Student: How does a small binder cover a site where oily and aromatic side chains lie among polar groups that need hydrogen-bond partners? The target is a SnoaL-like domain-containing protein from the Bacteroidota/Chlorobiota group.

Its sequence: MSLSSTAEAIKHYKVTFNWKTGFESWSKVPTTMNYHMLAPNLGLEATGADEIRDIIFGFCTENELEQELVDIIEHGQYVTCMLNLKTKSGDSIQCVEVFLLDEEGRVDKIWAL

The starting minibinder, 71 residues long: MSKEKLKEIAESYKGAIKYGKLGDKEKYEKYLEKFLSFSEDIGKLPEEVFDISDGIKALNVEKLEEYVEKQ

A model of the two together, with the target as the first chain:
């Protein structure tokens, strides 16, 4: 299975993720202007680039979050990333992030579960 | 939350992962969309179904299945 250009950009972001400096590669991922991220387990929600930077990236930085991309799956308008998160305490926790792409291949919605 | 809904959350999550890895596009999208439809409900689940460490909290489907069995 080949990945779309957006899914490749998402993969690159996940592979280069570094809470100290890693958010820069997110700029390579095309998004809609008001894209929405939902992390219901954490009670976090953000709309648009400014809120994503402040709330979501801020959360990752505050928690010194590290991640490993285990698998990436793209079918239709969905890109699913299966991740191992390494917490500050050194625990490894599995989670899933799903990206919904619009018809032009831009990320419009994200779930972190 | 009903036992039936809890089972649907677990089953849709497992289905999405299973059929996504198998490359079955139709089943993957079906289970994934169903799982995502529960996003709000997932946020209301008891802490025992999550893996929790520091500020991170992620759904653990095996713990969810164990929780369902006790209901």
């Amino acid at each position: 299975m080949s990945l779309s250009s957006t899914a490749e950009a998402i993969k690159h972001y996940k592979v280069t993720f570094n809470w100290k400096t890693g958010f820069e590669s997110w700029s390579k991922v095309p998004t809609t202007m008001n894209y929405h991220m939902l992390a219901p387990n954490l009670g976090l929600e953000a709309t648009g680039a400014d809120e994503i930077r402040d709330i979501i990236f801020g959360f990752c930085t505050e928690n010194e979050l590290e991640q490993e991309l285990v698998d990436i799956i793209e079918h239709g308008q969905y890109v699913t990333c299966m991740l191992n998160l390494k917490t500050k305490s050194g625990d490894s926790i599995q989670c899933v992030e799903v990206f919904l792409l619009d018809e032009e291949g831009r990320v419009d919605k994200i779930w972190a579960l | 939350m009903s036992k039936e809904k809890l089972k649907e959350i677990a089953e849709s999550y497992k289905g999405a992962i299973k059929y996504g890895k198998l490359g079955d596009k139709e089943k993957y999208e079906k289970y994934l969309e169903k799982f995502l439809s529960f996003s709000e409900d997932i946020g209301k689940l008891p802490e025992e179904v999550f893996d929790i460490s520091d500020g991170i909290k992620a759904l653990n489907v095996e713990k969810l299945e164990e929780y369902v069995e006790k209901q």

Tutor: It has to match both shape and chemistry, across a site formed largely by strands. Every structure and binding outcome we discuss comes from computation, not measurement. Each trial is compared with the current lead, initially the starting design.

Student: What does E29R/K57I/L59Q do?

Tutor: It is expected to reduce affinity greatly. Binder Glu29 originally hydrogen-bonds to the backbone of target Gly76, while binder Lys57 rests against target Asn41 and binder Leu59 is peripheral. The variant cannot be placed reliably, so its contacts cannot single out a cause.

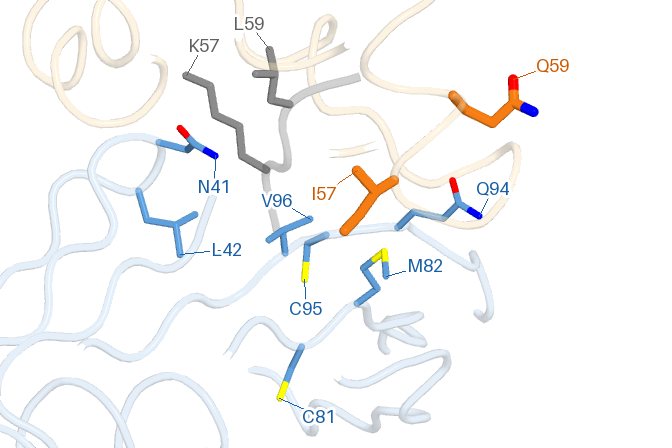
K57I/L59Q overlaid on the earlier pose near target Asn41 and Gln94, with old side chains gray, new ones orange and target residues blue. In every panel, a dashed line is a polar contact in that particular model; a bond that most other predictions lack is treated as absent in the text.

Student: And Y28N?

Tutor: Predicted affinity decreases. Binder Tyr28 lies against target Ile73, His75 and Tyr78 and hydrogen-bonds to target Thr80. Asparagine only grazes His75, and is probably too short to replace either the ring or its hydroxyl.

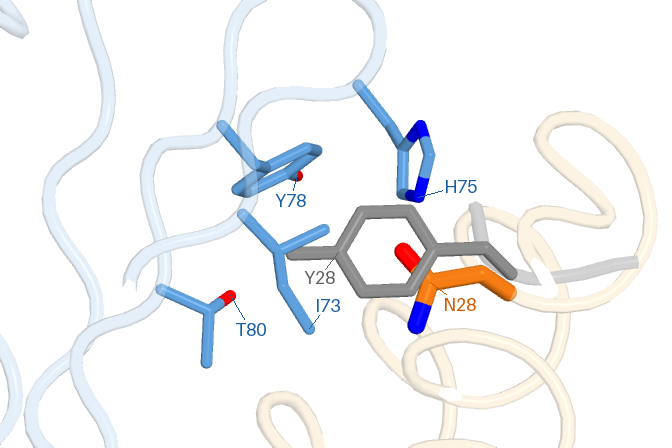
Y28N beside target Ile73, His75, Tyr78 and Thr80.

Student: How does K25L/E33T/L36M fare?

Tutor: It is expected to be a much weaker binder. Binder Leu25 largely loses lysine's contact with target His75, and binder Thr33 lacks glutamate's hydrogen bond to target Tyr78. Binder Met36 trades target Tyr78 for Leu113. A looser hold around those two rings may be responsible, though no swap is isolated.

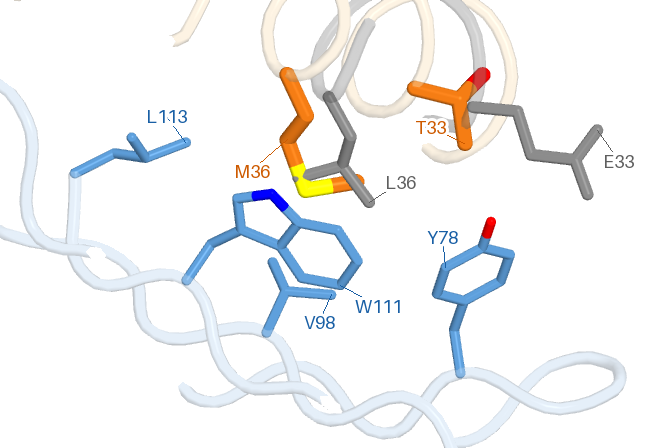
E33T/L36M with target Tyr78, Val98, Trp111 and Leu113.

Student: What about E29Q/I56A/A58I?

Tutor: Predicted affinity falls. Binder Ile56 nestles among target Phe59, Leu65, Thr87 and Ile93, a mostly oily patch that alanine scarcely reaches. Binder Gln29 and Ile58 gain contacts, but binder Tyr13 and Ile17 lose target Val96 and Met82. The lost packing plausibly outweighs the gains.

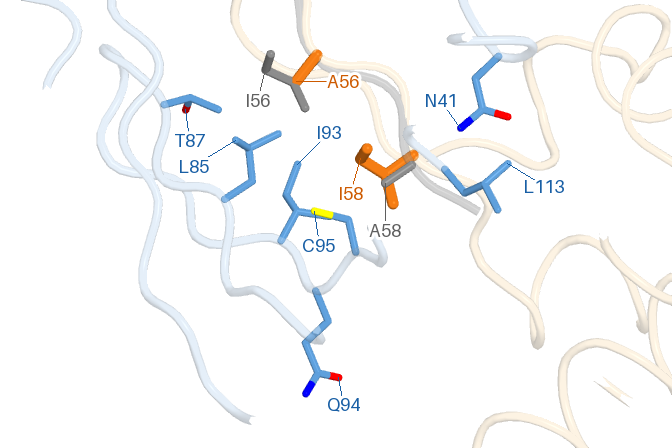
I56A/A58I near target Leu85, Thr87, Ile93 and Cys95.

Student: And E29L alone?

Tutor: Predicted affinity is essentially unchanged, and the swap is not kept. Binder Leu29 exchanges the hydrogen bond to target Gly76 for packing against target His75 and Tyr78, apparently an even trade.

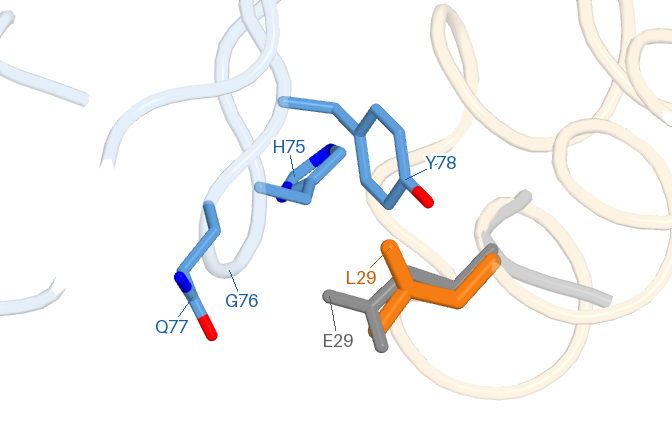
E29L beside target His75, Gly76, Gln77 and Tyr78.

Student: What comes of G55E/K57H/A58S?

Tutor: It is expected to reduce affinity. Binder Glu55 reaches target Phe59, and binder His57 retains target Asn41. Binder Ser58 leaves target Cys95 for Ile93 and the Gln94 backbone. Elsewhere, binder Lys25, Ile42 and Phe50 lose packing, which may cancel more than the new contacts provide.

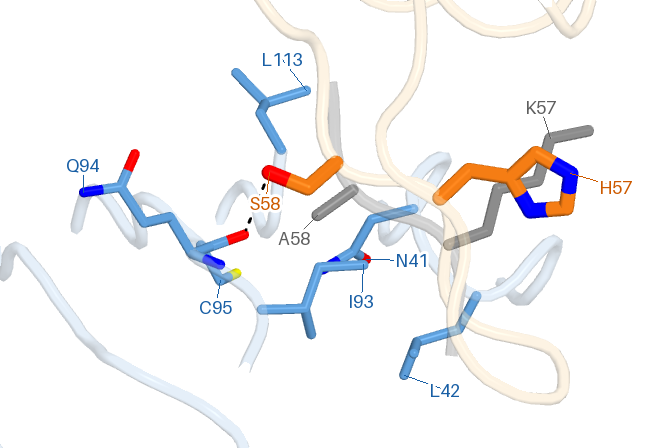
K57H/A58S near target Asn41, Ile93, Gln94 and Cys95.

Student: What does F50H do?

Tutor: It is expected to enhance affinity, and this becomes the current lead. Both rings lie against target Asn41, whose polar amide may suit histidine better. Binder Ile56 also reaches target Asn63, although binder Glu29 and Lys57 lose hydrogen bonds.

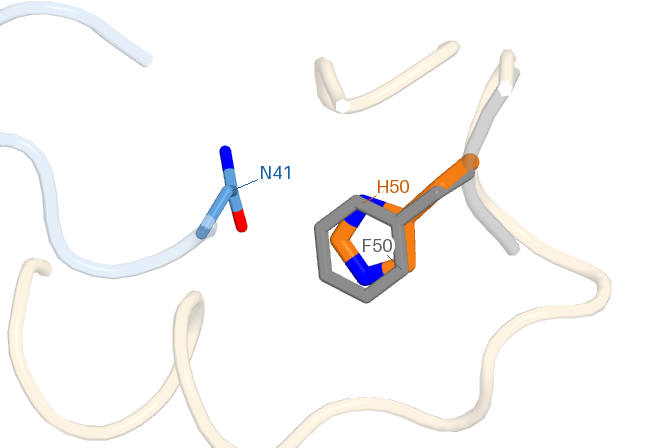
F50H beside target Asn41.

Student: And G15N/E29I/I56L?

Tutor: Predicted affinity increases, so all three swaps carry forward. Binder Ile29 settles against target Tyr78, which glutamate was only brushing. Binder Leu56 keeps the oily patch but loses target Asn63, and binder position 15 has no lasting target contact either way. The ring contact might help, but credit cannot be divided.

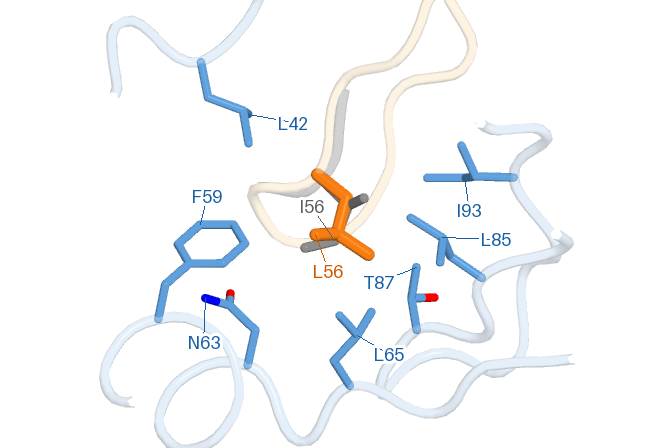
I56L among target Phe59, Asn63, Leu65, Thr87 and Ile93.

Student: How about Y28L/L36R/A58S?

Tutor: Predicted affinity drops sharply, and no dependable pose emerges. The binder gives up Tyr28's ring and hydroxyl, puts a charge where its Leu36 met target Tyr78, Val98 and Trp111, and adds polarity beside target Cys95. Any of these could contribute.

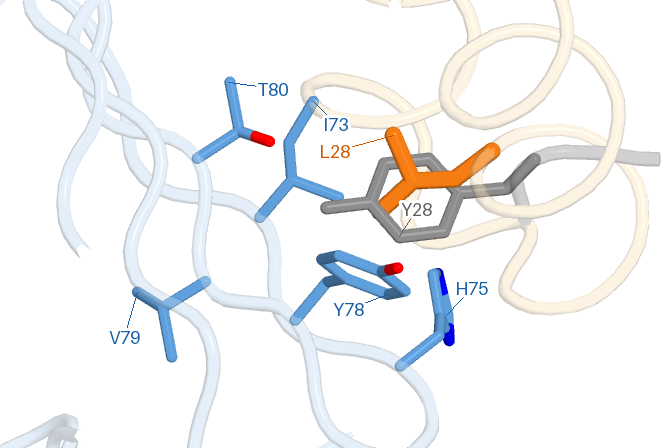
Y28L overlaid on the earlier pose near target Ile73, His75, Tyr78 and Thr80.

Student: What happens with E48K?

Tutor: It is expected to be a weaker binder. Neither side chain steadily touches the target, so direct contacts don't explain it. Binder Ser53 loses its hold on target Asp91 and its packing against target Thr87, perhaps because reversing the charge disturbs the binder's nearby loop.

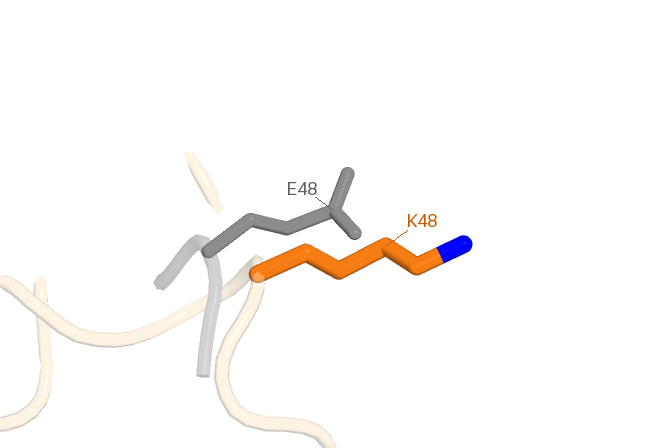
E48K, with no target residue close enough to be drawn.

Student: And I29R?

Tutor: This is expected to reduce affinity greatly. Binder Arg29 only skims target Tyr78, where isoleucine packed, and distant binder Ser53 loses hydrogen bonds to target Thr87 and Ser89. A long, positive side chain seems poorly tolerated here, consistent with the earlier trial containing E29R.

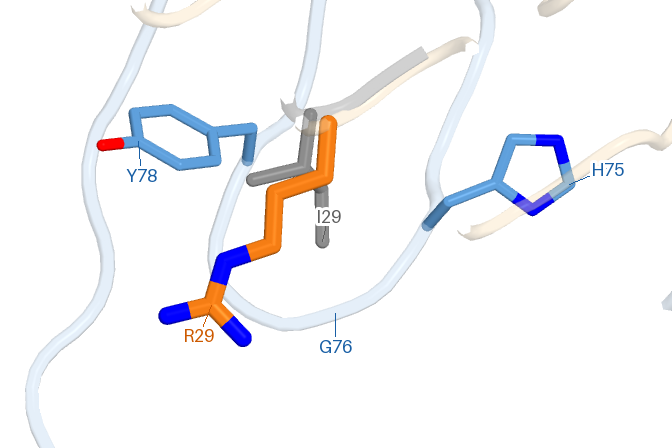
I29R beside target His75, Gly76 and Tyr78.

Student: What does V49A/H50K/L56I give?

Tutor: It is expected to be a stronger binder and becomes the current lead. Binder Lys50 touches and hydrogen-bonds to target Asn41, as histidine does in the preceding lead. Restored binder Ile56 regains target Asn63, while binder position 49 stays clear of the target. These small contact differences don't reveal which swap matters.

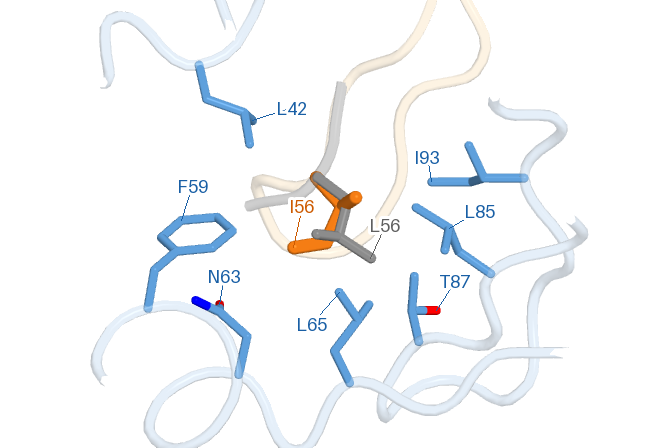
L56I among target Phe59, Asn63, Leu65, Thr87 and Ile93.

Student: And G23I/Y28E/E33T?

Tutor: Predicted affinity decreases steeply, with no trustworthy placement. Binder Gly23, at the fringe of target His75, gains bulk that may strain its loop. Replacing binder Tyr28 and Glu33 also removes side chains that held target Tyr78, a plausible cost given Y28N.

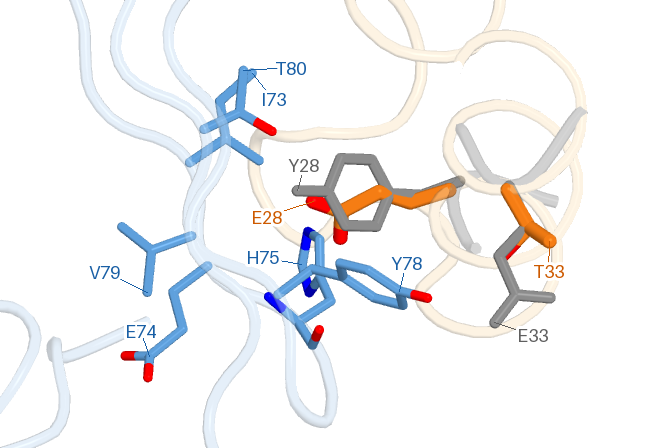
Y28E/E33T overlaid on the earlier pose near target His75, Tyr78 and Thr80.

Student: What about G23F/F35W/A58K?

Tutor: It is expected to be a far weaker binder, and it docks differently. Binder Phe23 finds a patch including target Val70 and Met82. Binder Trp35 loses phenylalanine's contacts with target Val96 and Leu113, and binder Lys58 leaves target Cys95. The larger side chains probably don't fit the original arrangement together.

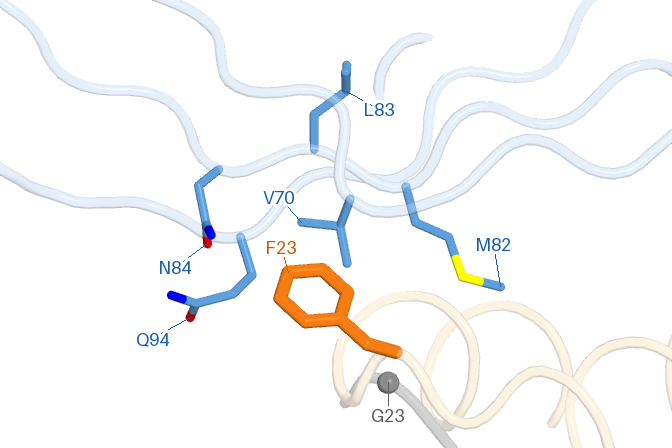
G23F near target Val70, Met82 and Gln94, with the old binder overlaid on the new pose.

Student: How does I29E fare?

Tutor: Predicted affinity holds about level, so the current lead keeps Ile29. Glutamate makes only glancing contact with target His75 through Tyr78. That suggests isoleucine's packing is dispensable here, and cautions against crediting it for the earlier gain.

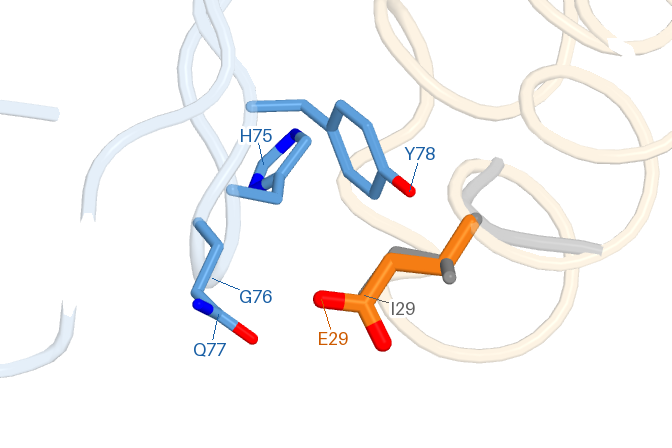
I29E beside target His75, Gly76, Gln77 and Tyr78.

Student: And A58K alone?

Tutor: Predicted affinity decreases greatly. Binder Ala58 sits against target Cys95, whereas lysine meets target Gln94. Despite new contacts nearby, binder Lys50 loses target Asn41 and binder Ile42 loses target Leu113. Accommodating a long, charged side chain apparently shifts the interface.

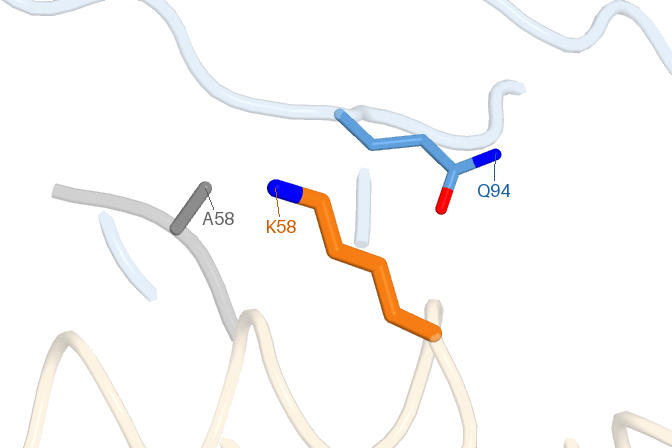
A58K beside target Gln94, with the old binder overlaid on the new pose.

Student: Which design is best overall?

Tutor: The one from V49A/H50K/L56I, expected to be a much stronger binder than the start, with a confidently predicted interface. Its net swaps are G15N/E29I/V49A/F50K.

Its sequence: MSKEKLKEIAESYKNAIKYGKLGDKEKYIKYLEKFLSFSEDIGKLPEEAKDISDGIKALNVEKLEEYVEKQ

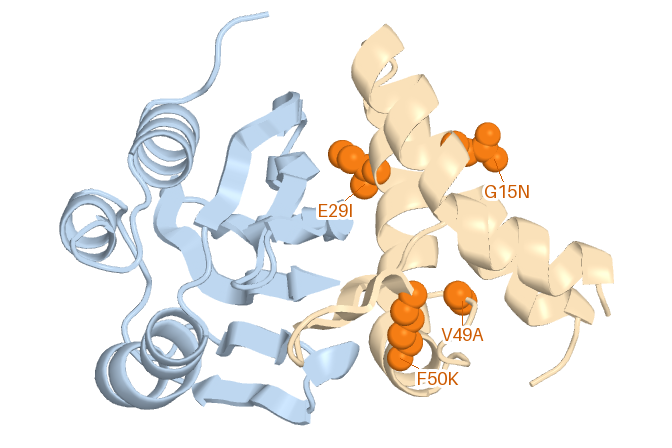
The final complex, with the target pale blue, the binder pale orange and side chains that differ from the start as orange spheres.

Student: So what does this target want from a binder?

Tutor: The predictions favor hydrophobic packing edged with hydrogen bonds. On the binder's second helix, that means Tyr28's ring and hydroxyl, oily Leu32, Phe35 and Leu36 over target Tyr78, Val96, Val98, Trp111 and Leu113, and binder Glu33 bonding to target Tyr78. Of these, only Tyr28 is tested alone.

On the binder's strands, they favor polar histidine or lysine at 50 facing target Asn41, a branched hydrophobe at 56, and little alanine at 58 against target Cys95. Binder Ser53 and Asp54, never swapped, supply hydrogen bonds around target Thr87.

Binder position 29 accepts glutamate, leucine or isoleucine. The predictions disfavor arginine there, lysine at 48 or 58, and giving up the tyrosine at 28.